# Reading the interface of a minibinder against YbeY

The target is the endoribonuclease YbeY from Planctomycetota, a member of a family involved in ribosomal RNA maturation. The site combines an exposed strand edge, neighbouring helices and loops, and both hydrophobic and charged side chains.

Target sequence: MNTTPANSTSPIVDASSESASDDDSAPPQSAPDPLPQSSPDNPLADFELHISREADDCAPSTDGWLEPMIRKALIAADVTTGSLGINIVHDDRMADLHMQFMNIPGTTDVLTFDMRDDTADPFEGDIVICIDEAARQAEAHKHDTRTELLLYAVHGILHLLGYDDHELEDFQTMHKREDEILQAIGIGKVFNLKPDDKPKGYQSNQ

Starting 67-residue minibinder: RRRPGETPEERLERLRELVASLPNFAAALREARRGRELPDFLDAVAELMKENPAFRAHVDRIVSARR

Modelled complex:
């Protein structure tokens, strides 16, 4: 029975001196010793990534695939300490959030929340991504929804790093950086921008 | 989960109080993430924004959308 943890609820059988030791009685010599944990081989050892899903109908392969790919993207973006939360939602939830937080009606693909007080602080933020928009764009682009979800996560990470896509030069810079990251992690270029390409889907609210 | 037996409405009210009581929005967000409560936390934030223009101005500085 692992339902009686010490002092985090109100159970009387809080065995502070014995049962905690029994949970860790496995010999450490064979399990943790040969594997590096906080080393150059694990550059995200000090990074917290959380993915939550209000869209419960994500494919199971998205769970096992998406998180490792986002971790690779963080490394490729030089984001190795801090924290990131990702929430995957449907259109109706995204439209509500988009209206509530931005005063803009309708769904969108990505919302970001930058939680840093200073850009010199460790990376910290949250990203909401819309799986219904990802599915529509995946069909249009002839690739799968999980790849589009990854694109939205990379976009949100870059937005939290200060990239923007409302001016032409900013749009070109951001999408070039997105392609660099996607290539580094094995997806390949998606935007494939040329010097005279124009923004697509871009709209300035200023 | 932080509160076994808590109803969704009780969780939302607790998260609204957490947001209103903390000077550090990031700390409240991290707590909601650790508790796997981020969706309910966003609901609480949105409700507080309706009631508090100064808080809305704060959230406006931290939120962005793809354009």
């Amino acid at each position: 029975m692992n339902t009686t943890p010490a002092n985090s609820t109100s159970p009387i059988v809080d065995a502070s001196s014995e049962s905690a030791s029994d949970d860790d009685s496995a010999p450490p010599q064979s399990a943790p010793d040969p594997l590096p944990q906080s080393s150059p081989d694990n550059p995200l050892a000090d990074f917290e990534l959380h993915i939550s899903r209000e869209a419960d109908d994500c494919a199971p392969s998205t769970d096992g695939w998406l998180e490792p790919m986002i971790r690779k993207a963080l490394i490729a973006a030089d984001v190795t300490t801090g924290s990131l939360g990702i929430n995957i939602v449907h259109d109706d939830r995204m439209a509500d959030l988009h209206m509530q937080f931005m005063n803009i009606p309708g769904t969108t693909d990505v919302l970001t929340f930058d939680m840093r007080d200073d850009t010199a602080d460790p990376f910290e933020g949250d990203i909401v991504i819309c799986i219904d928009e990802a599915a529509r764009q995946a069909e249009a682009h002839k690739h799968d929804t999980r790849t589009e979800l990854l694109l939205y996560a990379v976009h949100g990470i870059l937005h939290l790093l200060g990239y923007d896509d409302h001016e032409l030069e900013d749009f070109q810079t951001m999408h070039k950086r997105e392609d660099e990251i996607l290539q580094a992690i094995g997806i390949g270029k998606v935007f494939n921008l040329k010097p005279d390409d124009k923004p697509k889907g871009y709209q300035s609210n200023q | 989960r932080r509160r076994p037996g808590e109803t969704p409405e009780e969780r939302l009210e607790r998260l609204r109080e957490l947001v209103a009581s903390l000077p550090n929005f990031a700390a409240a967000l991290r707590e909601a993430r650790r508790g796997r409560e981020l969706p309910d936390f966003l609901d609480a934030v949105a409700e507080l924004m309706k009631e508090n223009p100064a808080f809305r101005a704060h959230v406006d500085r931290i939120v962005s959308a793809r354009r």

Every structure and outcome here is a model's prediction, untested by experiment. Each design is built on the running best and compared with it.

## R66K

Binder Arg66, in the terminal loop, lies against target Asp109 and His155 and makes a backbone hydrogen bond with Val110. Is complex formation favoured or disfavoured by R66K? Neither, the prediction says, and the starting design stays. Lysine keeps those contacts and forms a salt bridge with Asp109, so it seems an adequate substitute.

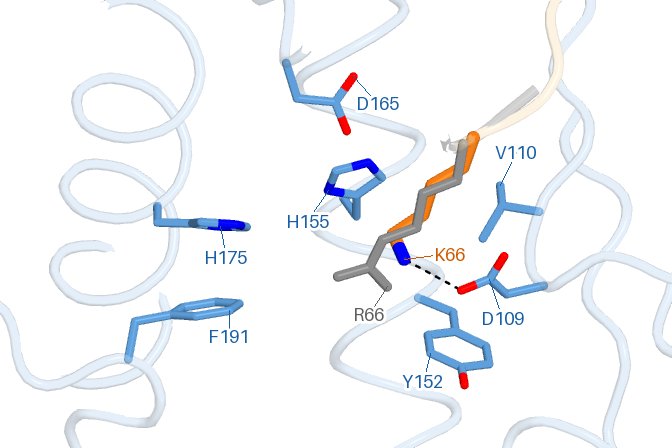
R66K near target Asp109, Val110 and His155, with the old side chain gray, the new one orange and target residues blue. Here and below, any dashes link polar atoms that lie close in one sampled model; the discussion ignores those that don't recur across predictions.

## E17D

Binder Glu17, in helix 1, has no steady target contact. Would the E17D variant bind less well than the running best? No, it is predicted to bind far better, and E17D is carried forward. Aspartate makes no steady contact either. Elsewhere, binder Arg30 gains a hydrogen bond to the backbone of target Met115 while some packing is lost, but the contacts do not explain so large a gain.

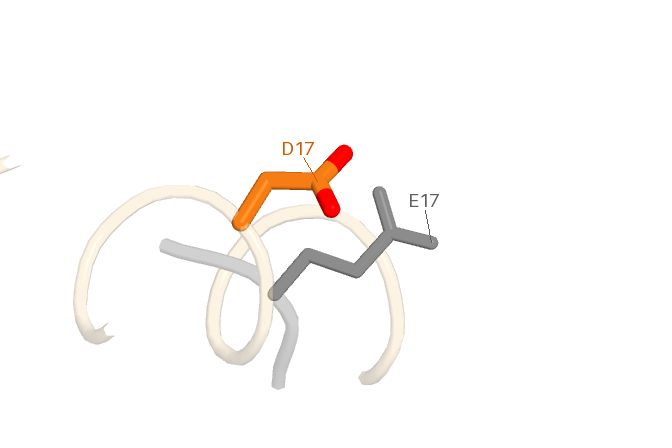
E17D, with the old binder laid onto the new pose and no target residue close enough to draw.

## D43A/F55L

Binder Asp43, in helix 3, forms a salt bridge with target Arg93, while binder Phe55, in helix 4, has no lasting contact. Would D43A/F55L make binding worse or better? Better, in the model, and both swaps join the running best. Ala43 only grazes target Leu97 and Gln100, and Leu55 stays clear. The salt bridge appears dispensable, but neither swap can be credited alone.

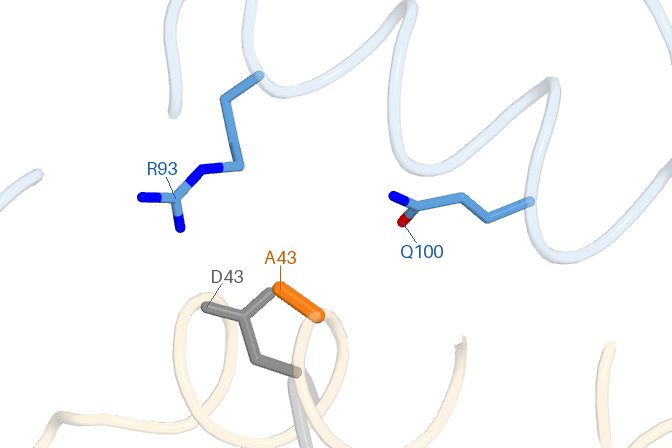
D43A beside target Arg93 and Gln100.

## V59K

Binder Val59, in helix 4, rests against target Phe101. Is V59K better, worse or a tie? Its predicted binding is far worse, and the model cannot place the binder reliably. A charge probably suits this aromatic surface poorly.

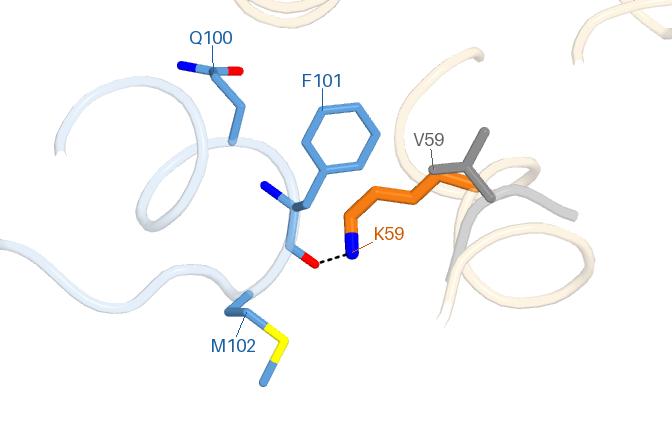
V59K near target Gln100, Phe101 and Met102.

## M49A

Binder Met49 reaches target Phe101 from helix 3. Does M49A favour or disfavour the complex? It is predicted to disfavour it. Alanine has no steady contact and is probably too short to supply methionine's hydrophobic cover for the ring.

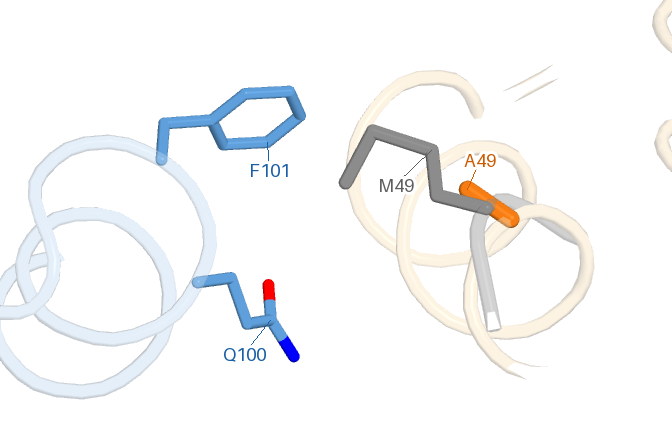
M49A beside target Gln100 and Phe101.

## M49Q

Glutamine is closer in length to the methionine that meets target Phe101. Would M49Q bind less well than the running best? Yes, far less well by prediction. Gln49 only brushes target Gln100, the pose shifts, and binder Val45 and Val59 also lose Phe101. Together with alanine, this suggests that the position needs both reach and nonpolar character.

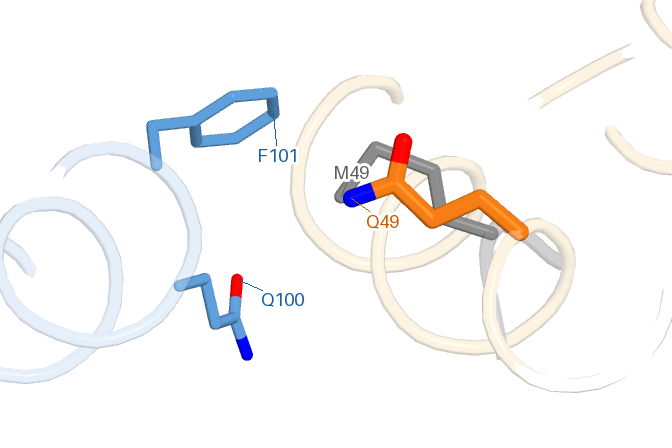
M49Q beside target Gln100 and Phe101.

## R33K/S64Q

Binder Arg33, in helix 2, forms salt bridges with target Glu124 and Asp126, hydrogen-bonds to Ser83 and touches His50 and Gly85. Binder Ser64, in the strand, pairs its backbone with target Thr112. Would R33K/S64Q make matters worse or better? Far worse, according to the model. In a shifted pose, Lys33 keeps only the Asp126 bridge, while Gln64 keeps its pairing and adds a hydrogen bond to target His159. Losing arginine's broad network may be the cost, though the swaps are not separated.

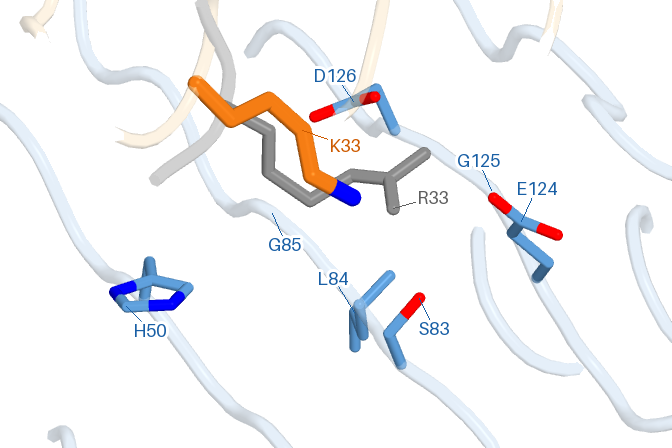
R33K among target His50, Ser83, Glu124 and Asp126.

## L29Y

Binder Leu29, in helix 2, sits against target Met115. How does L29Y rate: better, worse or a tie? Far worse in predicted binding. Tyrosine keeps Met115 and hydrogen-bonds to target Asp126, but binder Arg33 loses its packing against Glu124 and Asp126. The larger ring may crowd its neighbour, outweighing the new bonds.

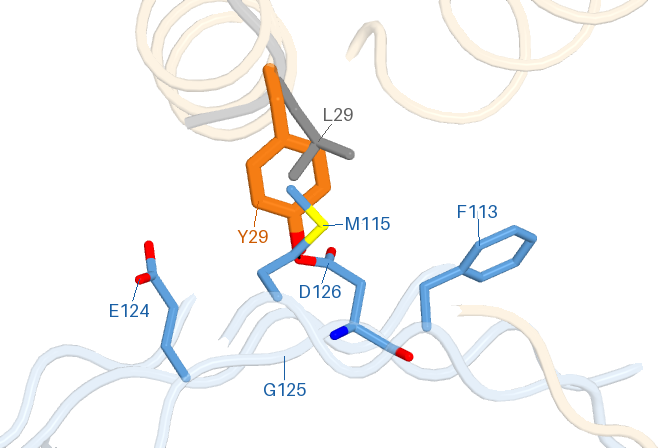
L29Y near target Met115, Glu124 and Asp126.

## V63W

Binder Val63, in the strand, nestles against target Met102 and Phe113. Is the complex favoured or disfavoured by V63W? Disfavoured, in the calculation. Tryptophan touches target Phe101, Phe113 and Met115, but the pose moves and binder Ile62 loses its backbone hydrogen bond with target Asp114. The bulk probably pries the strand pairing apart at that end.

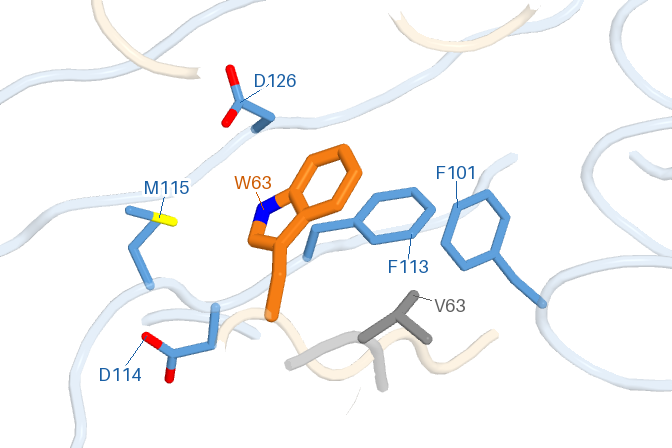
V63W near target Phe101, Phe113 and Met115, with the old binder laid onto the new pose.

## D40Y

In the running best, binder Asp40 in helix 3 forms a salt bridge with target Arg93. Would D40Y bind less well? Yes, it is expected to. Tyrosine finds no steady partner, so the likely cost is a charge pair lost without replacement.

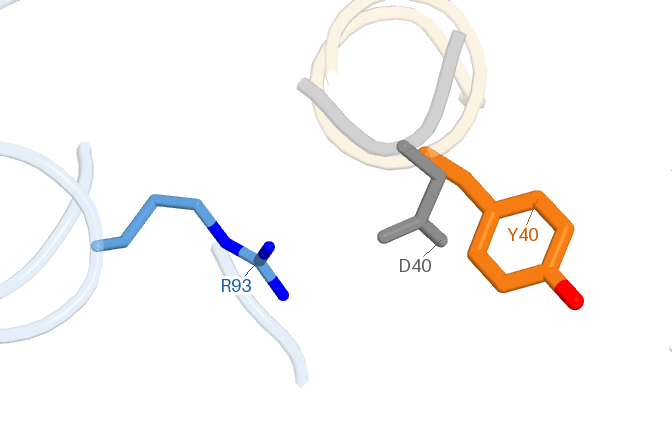
D40Y beside target Arg93.

## R66S

Binder Arg66 now has a salt bridge with target Asp109, alongside its contacts with His155 and Val110. Would R66S make binding worse or better? Neither, as modelled, so arginine stays. Serine hydrogen-bonds to Asp109 and His155 and keeps the backbone bond to Val110. These partners apparently accept a neutral polar group as well as a charge.

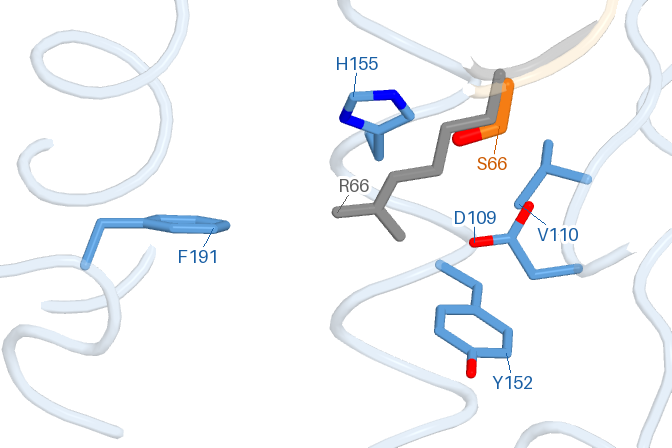
R66S near target Asp109, Val110 and His155.

## D40L

Leucine resembles in size the aspartate that pairs with target Arg93. Is D40L better, worse or a tie? The prediction is far worse. Like tyrosine, leucine makes no lasting contact, which again points to the lost charge, though the contacts do not explain why it costs more.

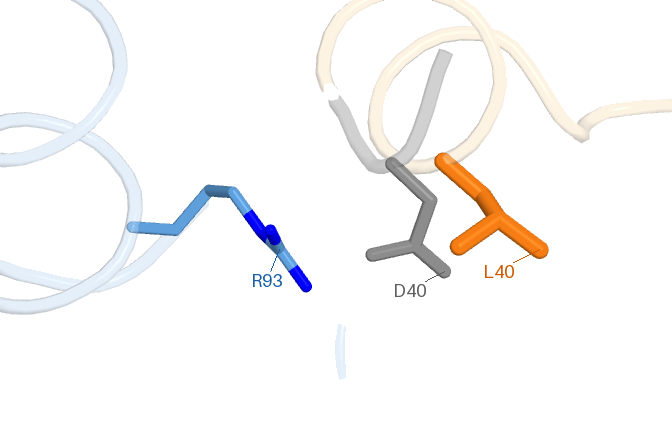
D40L beside target Arg93.

## V59E

This swap puts a negative charge where binder Val59 meets target Phe101. Does V59E favour or disfavour complex formation? It strongly disfavours it in the model, which finds no dependable binding arrangement. Since lysine fares similarly, the trouble is probably charge of either sign at a hydrophobic contact.

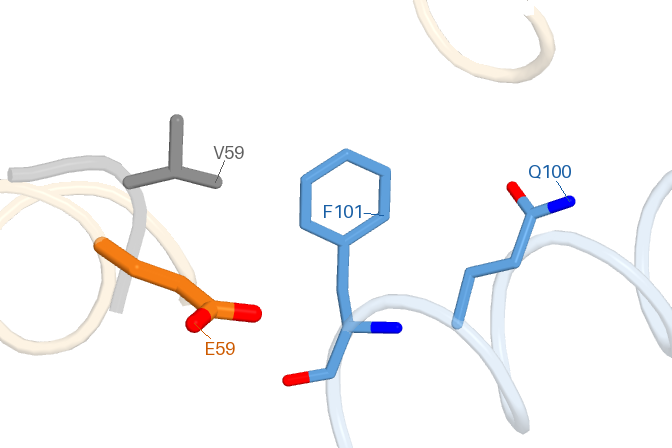
V59E near target Gln100 and Phe101.

## L29Y/I62Q

Binder Leu29 touches target Met115. Binder Ile62, ending helix 4, lies against target Phe113 and Asp114 and makes a backbone hydrogen bond with the latter. Would L29Y/I62Q bind less well than the running best? Yes, far less well, the model predicts. Tyr29 again bonds to target Asp126, while Gln62 merely skims Asp114 and Met115 and loses the backbone bond. L29Y carries a large penalty alone, so the share due to I62Q is unknown.

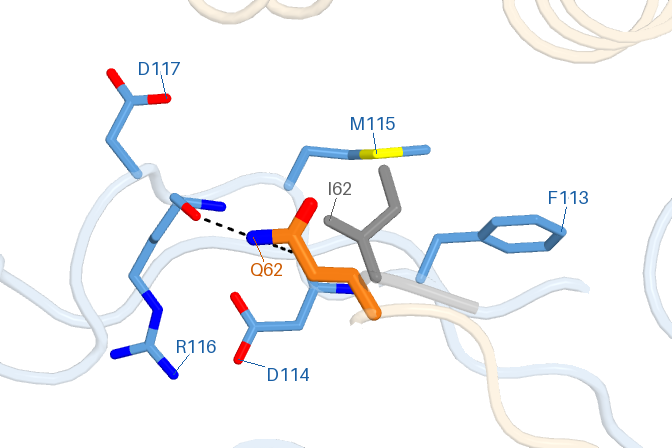
I62Q near target Phe113, Asp114 and Met115.

## A46H

Binder Ala46, in helix 3, touches target Gln100 and Phe101. Would A46H make the binder worse or better? Better, by prediction, and A46H is carried forward. Histidine leans on Gln100, a plausible partner for a polar ring. The pose shifts, and binder Arg30 trades its salt bridge with target Glu124 for one with Asp117, also gaining packing and a hydrogen bond to the backbone of Met115. The benefit may come from this reseating.

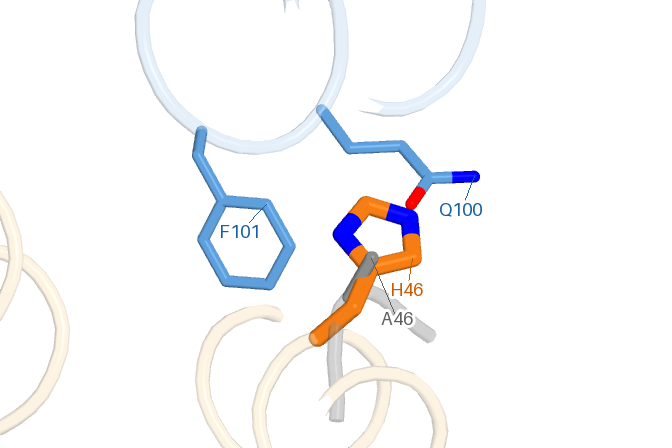
A46H beside target Gln100 and Phe101.

## R66H

Binder Arg66 still bridges to target Asp109 and touches His155. Where does R66H fall: better, worse or a tie? Worse, as computed. Histidine turns to target Val110, Thr112 and His159, the pose shifts, and binder Arg30 loses its new contacts. Lysine and serine both kept Asp109 and His155 in earlier designs, so leaving those partners may be what hurts.

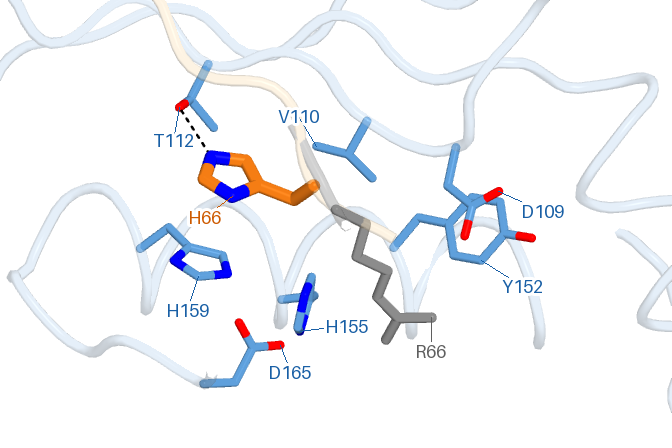
R66H near target Asp109, Thr112, His155 and His159.

## R33F/V59F

Binder Arg33 now touches target Met115 and forms a salt bridge with Asp126, while binder Val59 meets target Phe101. Is the complex favoured or disfavoured by R33F/V59F? Strongly disfavoured, in the prediction. Phe59 reaches target Phe101 and Phe113, while Phe33 lies against Asp126 with no charge to offer. The lost bridge is a plausible cause, but extra bulk at position 59 could also contribute.

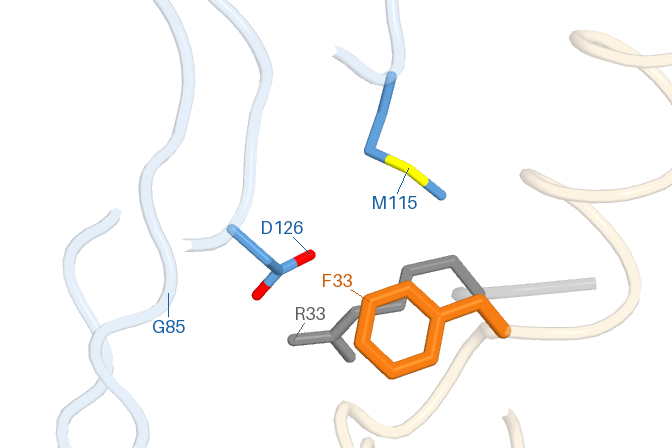
R33F near target Gly85, Met115 and Asp126.

## P39N

Binder Pro39, early in helix 3, rests on target Asn87. Would P39N bind less well than the running best? Yes, predicted binding is far weaker. Asparagine hydrogen-bonds to Asn87, but the pose shifts and binder Arg30 loses target Met115 and Asp117. Proline's rigidity may help hold the helix in place.

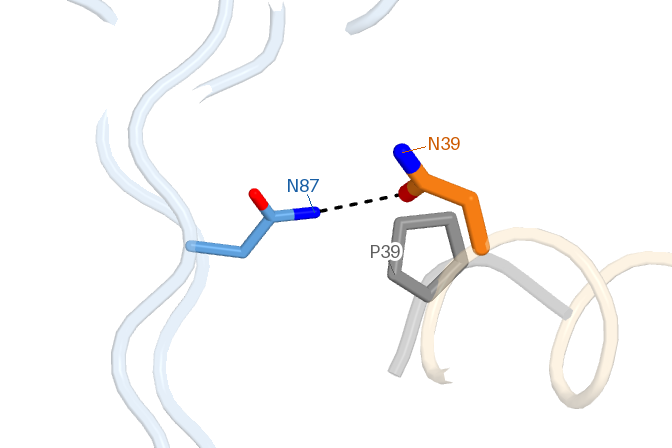
P39N beside target Asn87.

## What this target wants from a binder

The best design overall carries E17D/D43A/F55L/A46H. It has a confidently modelled interface and is predicted to bind far better than the start.

Final sequence: RRRPGETPEERLERLRDLVASLPNFAAALREARRGRELPDFLAAVHELMKENPALRAHVDRIVSARR

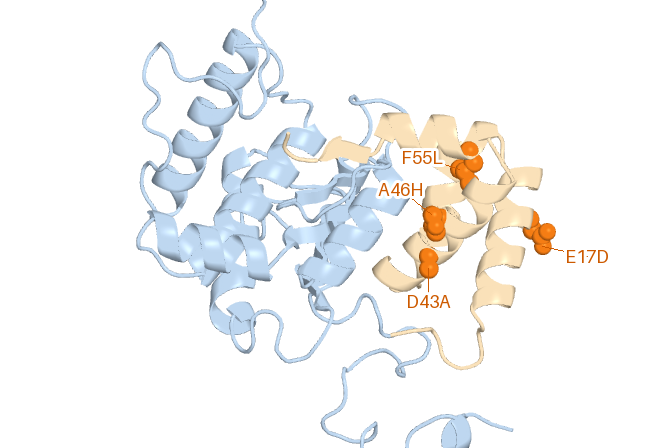
The final complex, with the target pale blue, the binder pale orange and side chains that differ from the start as orange spheres.

The predictions favour a hydrophobic cluster around target Phe101, Met102 and Phe113, supplied by binder Leu42, Val45, Met49, Val59, Val63 and Ala65. Position 49 does best long and nonpolar, 59 uncharged and 63 compact. Beside this cluster, they favour preserving the backbone pairing of binder Ile62 and Ser64 with target Asp114 and Thr112.

Around the rim, binder Arg30 and Arg33 answer target Asp117 and Asp126, although swaps at 33 are never tried alone. The model prefers histidine at binder position 46 against target Gln100, proline at 39 and leucine at 29. It also favours aspartate at 17, for unclear reasons, and at 40, though the bridge to target Arg93 is not among the final contacts. Binder position 66 accepts arginine, lysine or serine, all of which reach target Asp109 and His155.

The predictions argue against charged or polar groups in the hydrophobic cluster, large rings at binder positions 29 and 63, and new hydrogen bonds that come at the expense of existing contacts.